Interviewer: What is the target, and where does the binder sit?

Designer: It is a TPM domain-containing protein from Conyzicola, possibly just one domain of it. The binder, a nanobody, covers a helix face and a neighbouring strand. Every effect on binding here, like every structure, comes from computational prediction, not laboratory measurement.

Interviewer: The target sequence is: MDPIDRHIADLEPLTTDELIEQRVSSLVGRAVNRQVWLLFLHADAVQSPLVMPISDLPATPTADDLDNWSYFITETTEAAGATSLIVVIERFAGTRLNDNDRAWARFVSDGCRQAGVPLRAVALSHRRGVRLVSDGEYRGGG

The starting nanobody, numbered sequentially rather than by an antibody scheme, is: QVQLVESGGGLVQVGGSLRLSCVVSGSTFDGYRQGWYRQAPGKRREMVADIWDGGPKAYAGSVKGRFTISRDNAKKTSYLQMNNVKPEDTGVYYCRLGDKGSYWGQGTQVTVSS

In silico complex, binder last:
Amino acid sequence: MDPIDRHIADLEPLTTDELIEQRVSSLVGRAVNRQVWLLFLHADAVQSPLVMPISDLPATPTADDLDNWSYFITETTEAAGATSLIVVIERFAGTRLNDNDRAWARFVSDGCRQAGVPLRAVALSHRRGVRLVSDGEYRGGG
Amino acid sequence: QVQLVESGGGLVQVGGSLRLSCVVSGSTFDGYRQGWYRQAPGKRREMVADIWDGGPKAYAGSVKGRFTISRDNAKKTSYLQMNNVKPEDTGVYYCRLGDKGSYWGQGTQVTVSS
């Protein structure tokens, strides 16, 4: 495992949504790029040093890619020694999810479900900071 | 038979640059994820970068901003451009075809010296 920074080496368990939001705020912060991040948690909720920003994403995910993304989630979760993950959607816009954000959140959530990897949280990195996203904001018809 | 051949490894000074190539033969390349991994002595093989056909790229956080992955489907080749290298980048670099089953190259050694 490669350390990414000293705050990854801070091994406090992320056992609450507040702790997760604080960690994502420290690690990702307000949006400066358009990326999706995978962050990995061990069974004791301690964050793995493996941090995976993913760039150059199409506006919406391609359904045909789900198997490849599911396999990627499986491989990286195993490499991290992790049992769950956090997804961060980063883009330079406001605090409300747009259609593209919802499509990506659903797609990664579906990939996690197919991989059998629990999705602990979805976070949004926006123009002014970070907030957690509830399932209802991207699931269902709207 | 599927073959993956890495090239471009060698000795590089801290802060320097190196470009690795991976040529795939005996399999389709289009539509599949291509990855780069590395293994330092005494450590597990770790993921470095992946590239999906269609554009998305993933990087380990430790290399983000310093390394760039790219691909050329016509040549069935992926590239890993390593810039601003650090001593912790030393290791054997392997390419991988991200499909069902694992196809790996033999690896190419990268050694970062002071």

How do they meet?

Designer: The binder's Arg33, Met47, Asp50, Trp52 and Ala58 surround Phe72 on the target helix, and its Arg96 forms a salt bridge with target Glu75. Binder residues 57, 59 and 61 make backbone hydrogen bonds along the target's Val51 to Ser55 stretch. Each variant is compared with the reference, the best design so far.

Interviewer: Could Arg33Glu give the binder a tighter hold?

Designer: No, the predicted hold is far looser. Arg33, in CDR1, lies against target Phe72, and with glutamate no reliable pose emerges. A negative charge near the target's Glu75 is a plausible cause.

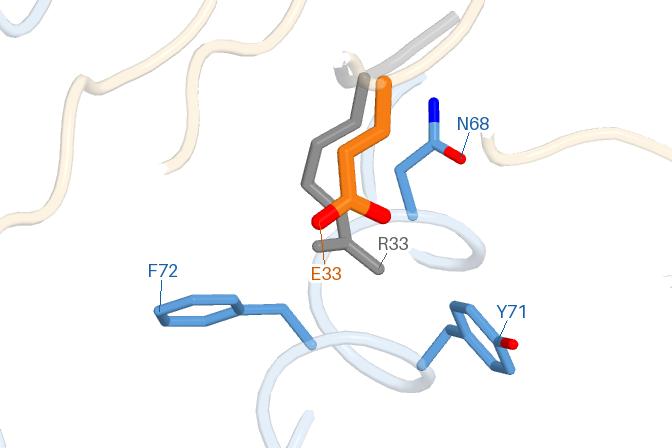
Arg33Glu overlaid on the earlier pose near target Asn68, Tyr71 and Phe72, with the old side chain gray, the new orange and target residues blue. Dashes in these pictures mark polar contacts in a single prediction; the description keeps to bonds found in a majority of the models.

Interviewer: True or false: Gly54Ser would cost some binding.

Designer: False; it gains predicted binding and becomes the reference. The CDR2 glycine has no steady contact, whereas serine hydrogen-bonds to target Asp65, and binder Pro56 now reaches target Trp69. These gains apparently outweigh the lost contacts of binder Ala58 and Tyr59 with the target strand.

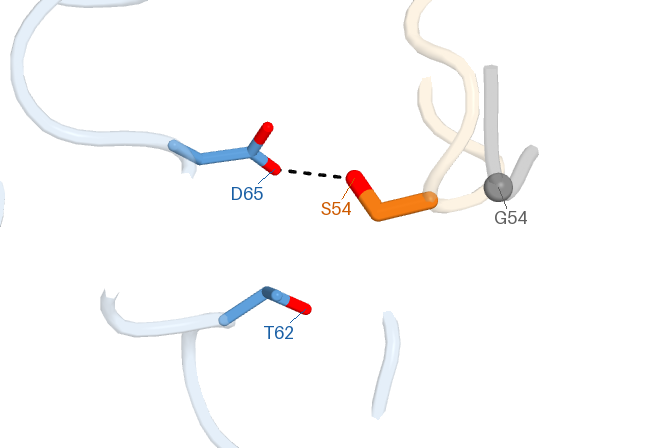
Gly54Ser beside target Thr62 and Asp65.

Interviewer: Does Ser54Phe lose or gain affinity?

Designer: It loses a great deal of predicted affinity, and the model cannot place it with confidence. Phenylalanine has no hydroxyl to offer target Asp65, and its ring is probably too bulky here.

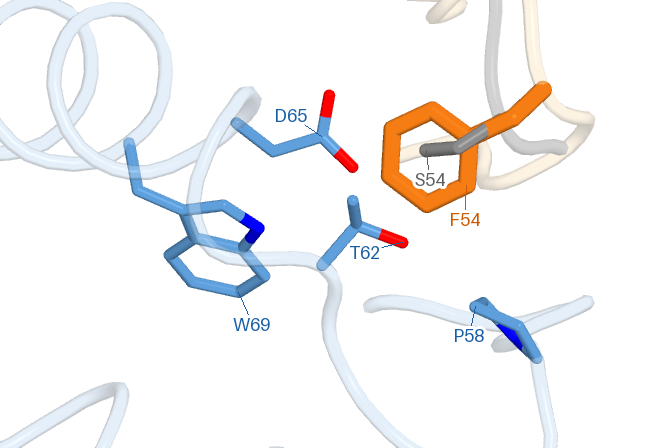
Ser54Phe among target Pro58, Thr62, Asp65 and Trp69.

Interviewer: Would Lys100Leu bind less well than the reference?

Designer: Yes, less well in the prediction. This CDR3 lysine rests against target Tyr71, while the shorter leucine finds no lasting partner. A new contact between binder Trp52 and target Asn68 seems not to compensate.

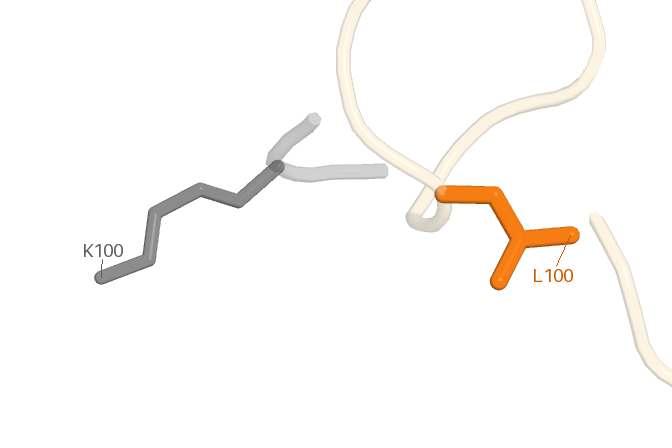
Lys100Leu, with the old binder overlaid on the new pose and no target residue near enough to draw.

Interviewer: Could Ala58Leu tighten the hold?

Designer: No, the modelled hold is much looser. Ala58, in CDR2, touches target Phe72; leucine also reaches target Met52, Pro53 and Ile54. The extra contact may really be crowding, in a space suited to a methyl group.

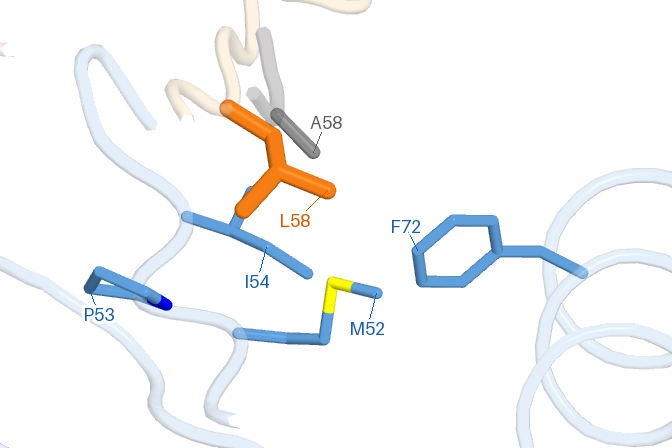
Ala58Leu among target Met52, Pro53, Ile54 and Phe72.

Interviewer: True or false: Asp99Trp would cost some binding.

Designer: True, predicted binding is lost. The CDR3 aspartate lies against target Asn68 and Tyr71, but tryptophan only grazes Tyr71. Binder Arg96 makes added contact with target Glu75, yet the large ring seems to find nowhere to settle.

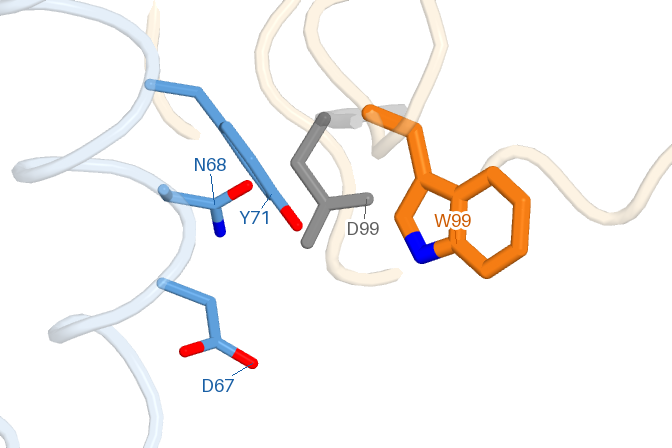
Asp99Trp near target Asp67, Asn68 and Tyr71.

Interviewer: Does Ser54Glu gain or lose affinity against the reference?

Designer: It loses heavily in the prediction. The hydrogen bond to target Asp65 gives way to two negative charges close together, which probably repel. Binder Pro56 also loses touch with target Pro58 and Trp69.

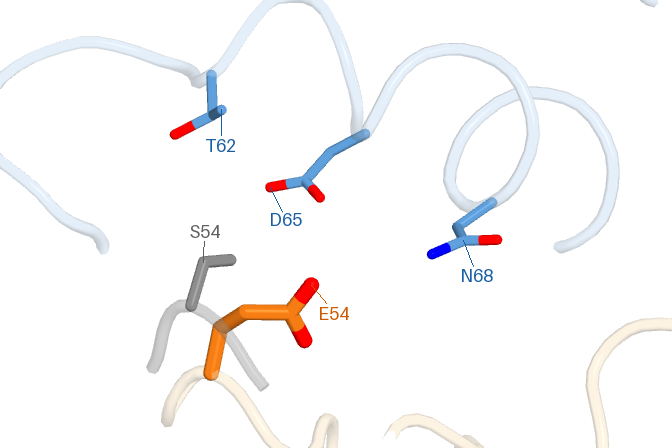
Ser54Glu near target Thr62, Asp65 and Asn68.

Interviewer: Would Arg33Tyr/Asp50Glu bind less well?

Designer: Yes, it is predicted to bind far less well. In the reference, Arg33 touches target Phe72 and forms a salt bridge with Glu75; tyrosine gives up both and leans on target Asn68. Glu50, in CDR2, keeps the aspartate's Phe72 contact, while binder Pro56 and Asp99 lose target Trp69 and Tyr71 respectively. The missing salt bridge is a suspect, but this variant cannot separate the substitutions.

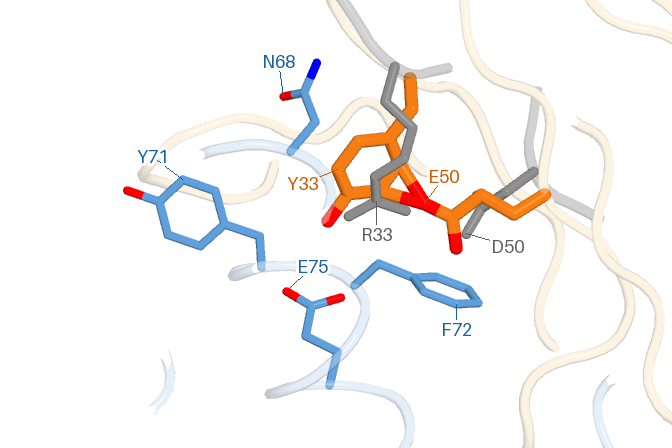
Arg33Tyr/Asp50Glu facing target Asn68, Tyr71, Phe72 and Glu75.

Interviewer: Could Lys57His give a tighter hold?

Designer: No, a far looser one is predicted. Histidine keeps this CDR2 position's backbone bond to target Ser55 and adds hydrogen bonds to Ser55 and Asp56, but lysine's salt bridge with that aspartate disappears. Histidine is mostly uncharged, so the positive charge is probably what matters.

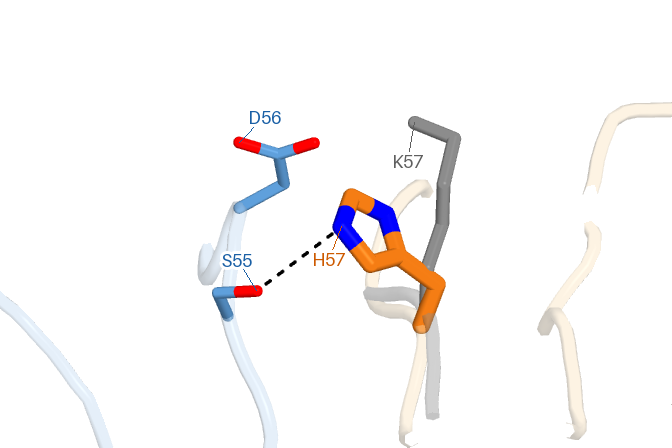
Lys57His beside target Ser55 and Asp56.

Interviewer: True or false: Gln34Leu/Trp52Phe would cost some binding.

Designer: False; predicted binding improves, and the pair joins Ser54 in the reference. Position 34, in CDR1, has no steady target contact either way. Phe52, in CDR2, keeps tryptophan's contacts with target Trp69 and Phe72 and adds Asn68. Binder Ala58 regains target Ile54, and binder Tyr59 its backbone bond to target Pro53. The smaller ring may seat better, or leucine may help from within the nanobody, so neither takes the credit alone.

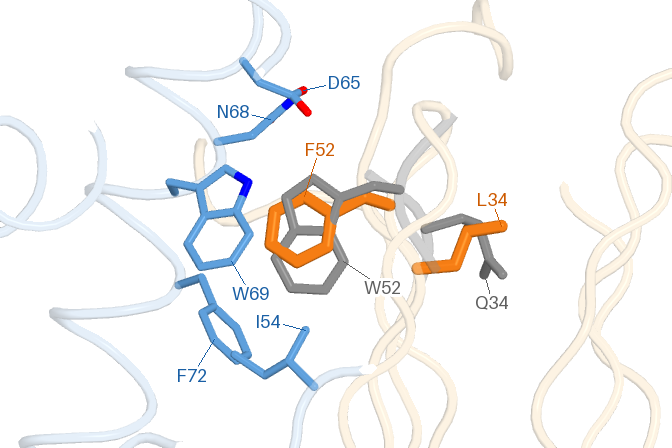
Gln34Leu/Trp52Phe with target Ile54, Asp65, Asn68, Trp69 and Phe72.

Interviewer: Does Asp53Ser lose or gain affinity?

Designer: It loses predicted affinity. The CDR2 aspartate has no steady target contact, and serine merely brushes target Asn68. The contacts do not explain the loss.

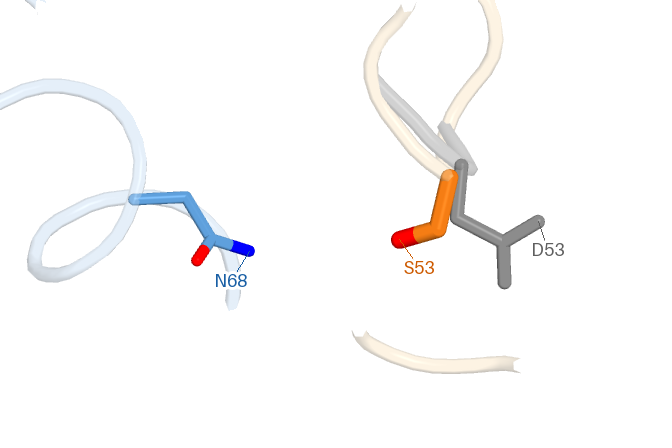
Asp53Ser near target Asn68.

Interviewer: Would Pro56Ser bind less well than the reference?

Designer: Yes, less well, as modelled. The CDR2 proline nestles against target Leu57, Pro58 and Trp69, and serine trades these for a hydrogen bond to the backbone of target Asp56. Binder Arg33 and Ser54 gain contacts, but Ala58, Tyr59 and Gly61 lose theirs along the target's strand edge. Proline's rigid, nonpolar ring may help keep that edge aligned.

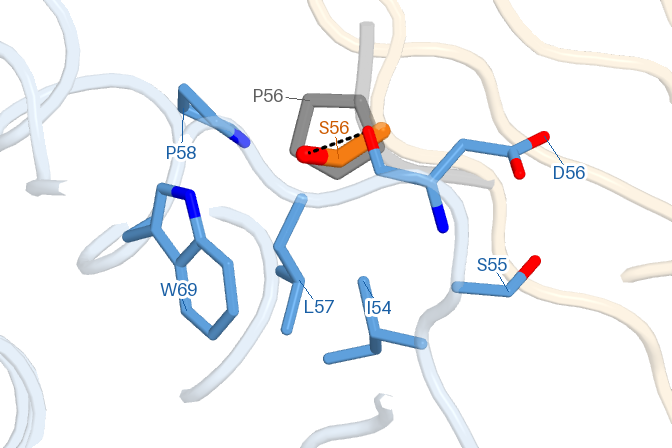
Pro56Ser beside target Asp56, Leu57, Pro58 and Trp69.

Interviewer: Could Pro56Phe tighten the hold?

Designer: No, the predicted hold stays similar, and the reference keeps proline. Phenylalanine retains proline's partners and extends to target Ile54, Asp65, Trp104 and Phe107. The binder's backbone gains bonds to Asp65, while its Ala58 loses target Ile54. The broader contact may be offset by the cost of accommodating the ring.

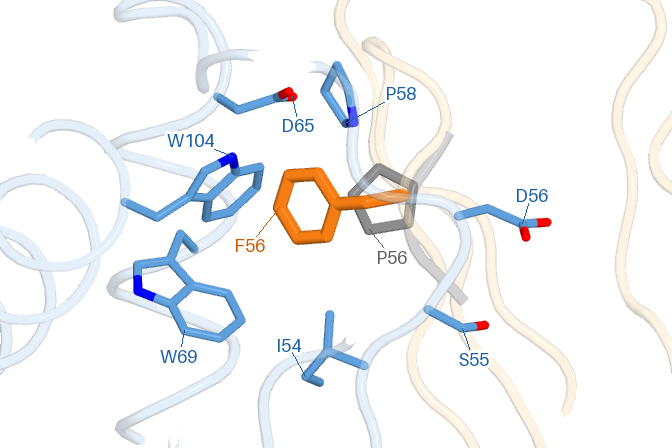
Pro56Phe among target Ile54, Pro58, Asp65, Trp69 and Trp104.

Interviewer: True or false: Asp99Gly would cost some binding.

Designer: False; it gains predicted binding and becomes the reference. Asp99 touches target Tyr71 but also sits near the like-charged Glu75, whereas glycine only skims both. Relief of repulsion is a likely reason. Tryptophan also removes the charge yet fares worse, so small size or flexibility probably matters too.

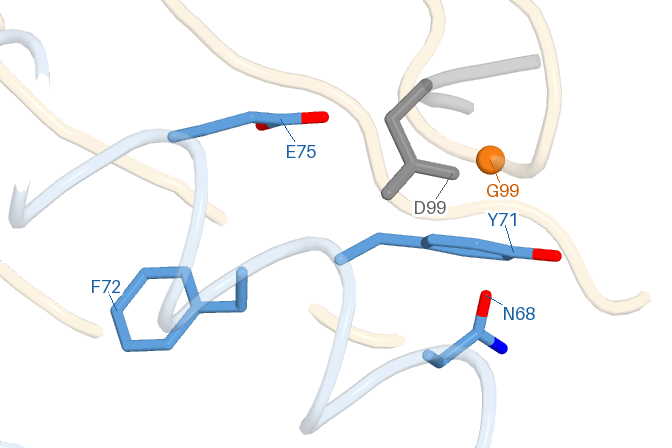
Asp99Gly near target Asn68, Tyr71, Phe72 and Glu75.

Interviewer: Does Phe52Ile lose or gain affinity?

Designer: It loses predicted affinity by a wide margin. Isoleucine keeps target Trp69 and Phe72 but swaps Asn68 for Ile54. Binder Arg33, Ser54 and Lys100 lose contacts with the helix, and binder Asp53 comes up against the target's like-charged Asp65. A flat ring seems to seat the loop better than a branched chain.

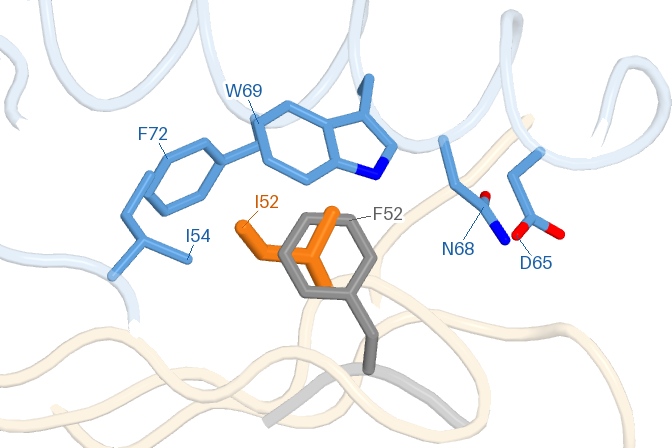
Phe52Ile among target Ile54, Asp65, Asn68, Trp69 and Phe72.

Interviewer: With Gly99 now in the reference, would Pro56Phe bind less well?

Designer: Yes, far less well in the prediction. The ring reaches the same target residues as before, but the extra backbone bonds to Asp65 do not appear, and binder Arg96 loses some contact with target Glu75. That hardly explains so large a drop, but it suggests that a substitution's effect depends on the rest of the binder.

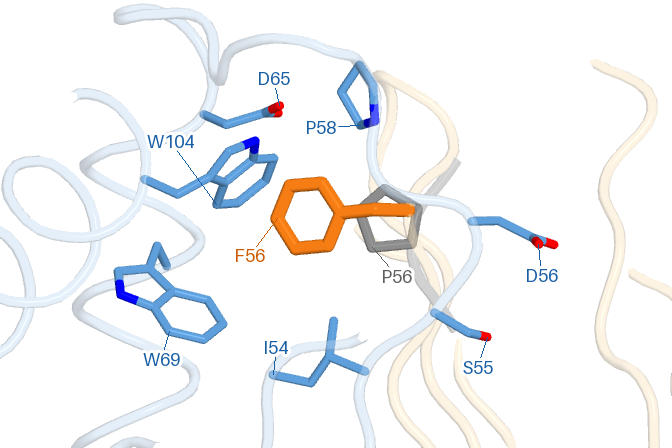
Pro56Phe in the Gly99 binder, among target Ile54, Pro58, Asp65, Trp69 and Trp104.

Interviewer: Could Asp50Glu alone give a tighter hold?

Designer: No, the computed hold is looser. Both acids touch target Phe72 and sit near the like-charged Glu75. Binder Arg33 gains a hydrogen bond to target Asn68, but binder Phe52 loses that residue and Arg96 loses some contact with Glu75. The longer side chain may disturb its neighbours.

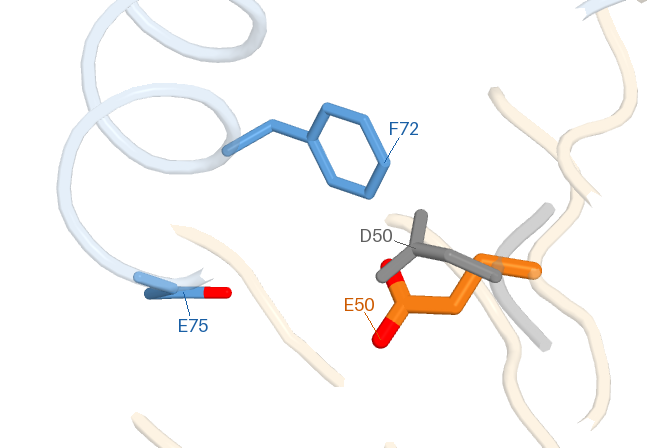
Asp50Glu beside target Phe72 and Glu75.

Interviewer: Which design is best overall?

Designer: Gln34Leu/Trp52Phe/Gly54Ser/Asp99Gly, predicted to bind far better than the start, with a confidently modelled interface. Its sequence is: QVQLVESGGGLVQVGGSLRLSCVVSGSTFDGYRLGWYRQAPGKRREMVADIFDSGPKAYAGSVKGRFTISRDNAKKTSYLQMNNVKPEDTGVYYCRLGGKGSYWGQGTQVTVSS

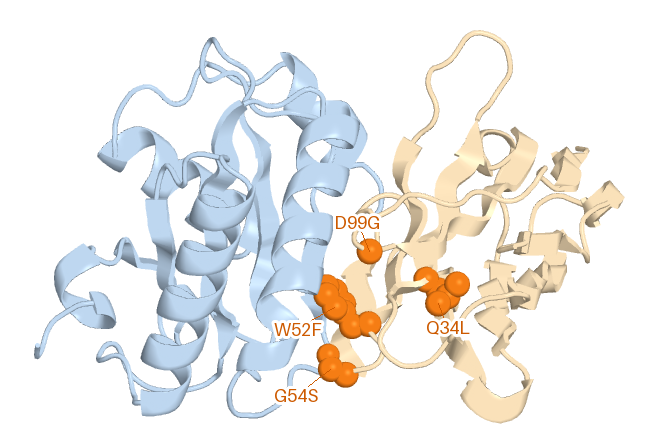
The whole final complex, with the target pale blue, the binder pale orange and side chains that differ from the start as orange spheres.

Interviewer: What does this target want from a binder?

Designer: The predictions favor a close fit around target Phe72 and Trp69, with an aromatic ring at binder position 52, a small alanine at 58, proline at 56 and the shorter acid at 50. Backbone bonds from binder positions 57, 59 and 61 secure the strand edge.

The target's acids call for complementary partners: the binder's Arg33 and Arg96 for Glu75, its Lys57 for Asp56, and a small hydrogen-bond donor, Ser54, for Asp65. The predictions also favor glycine at binder position 99, lysine at 100 against target Tyr71, and keeping binder Asp53.

They disfavor new negative charge near those acids, giving up salt bridges, and bulk at binder positions 54, 58 and 99, even where a larger side chain touches more of the target.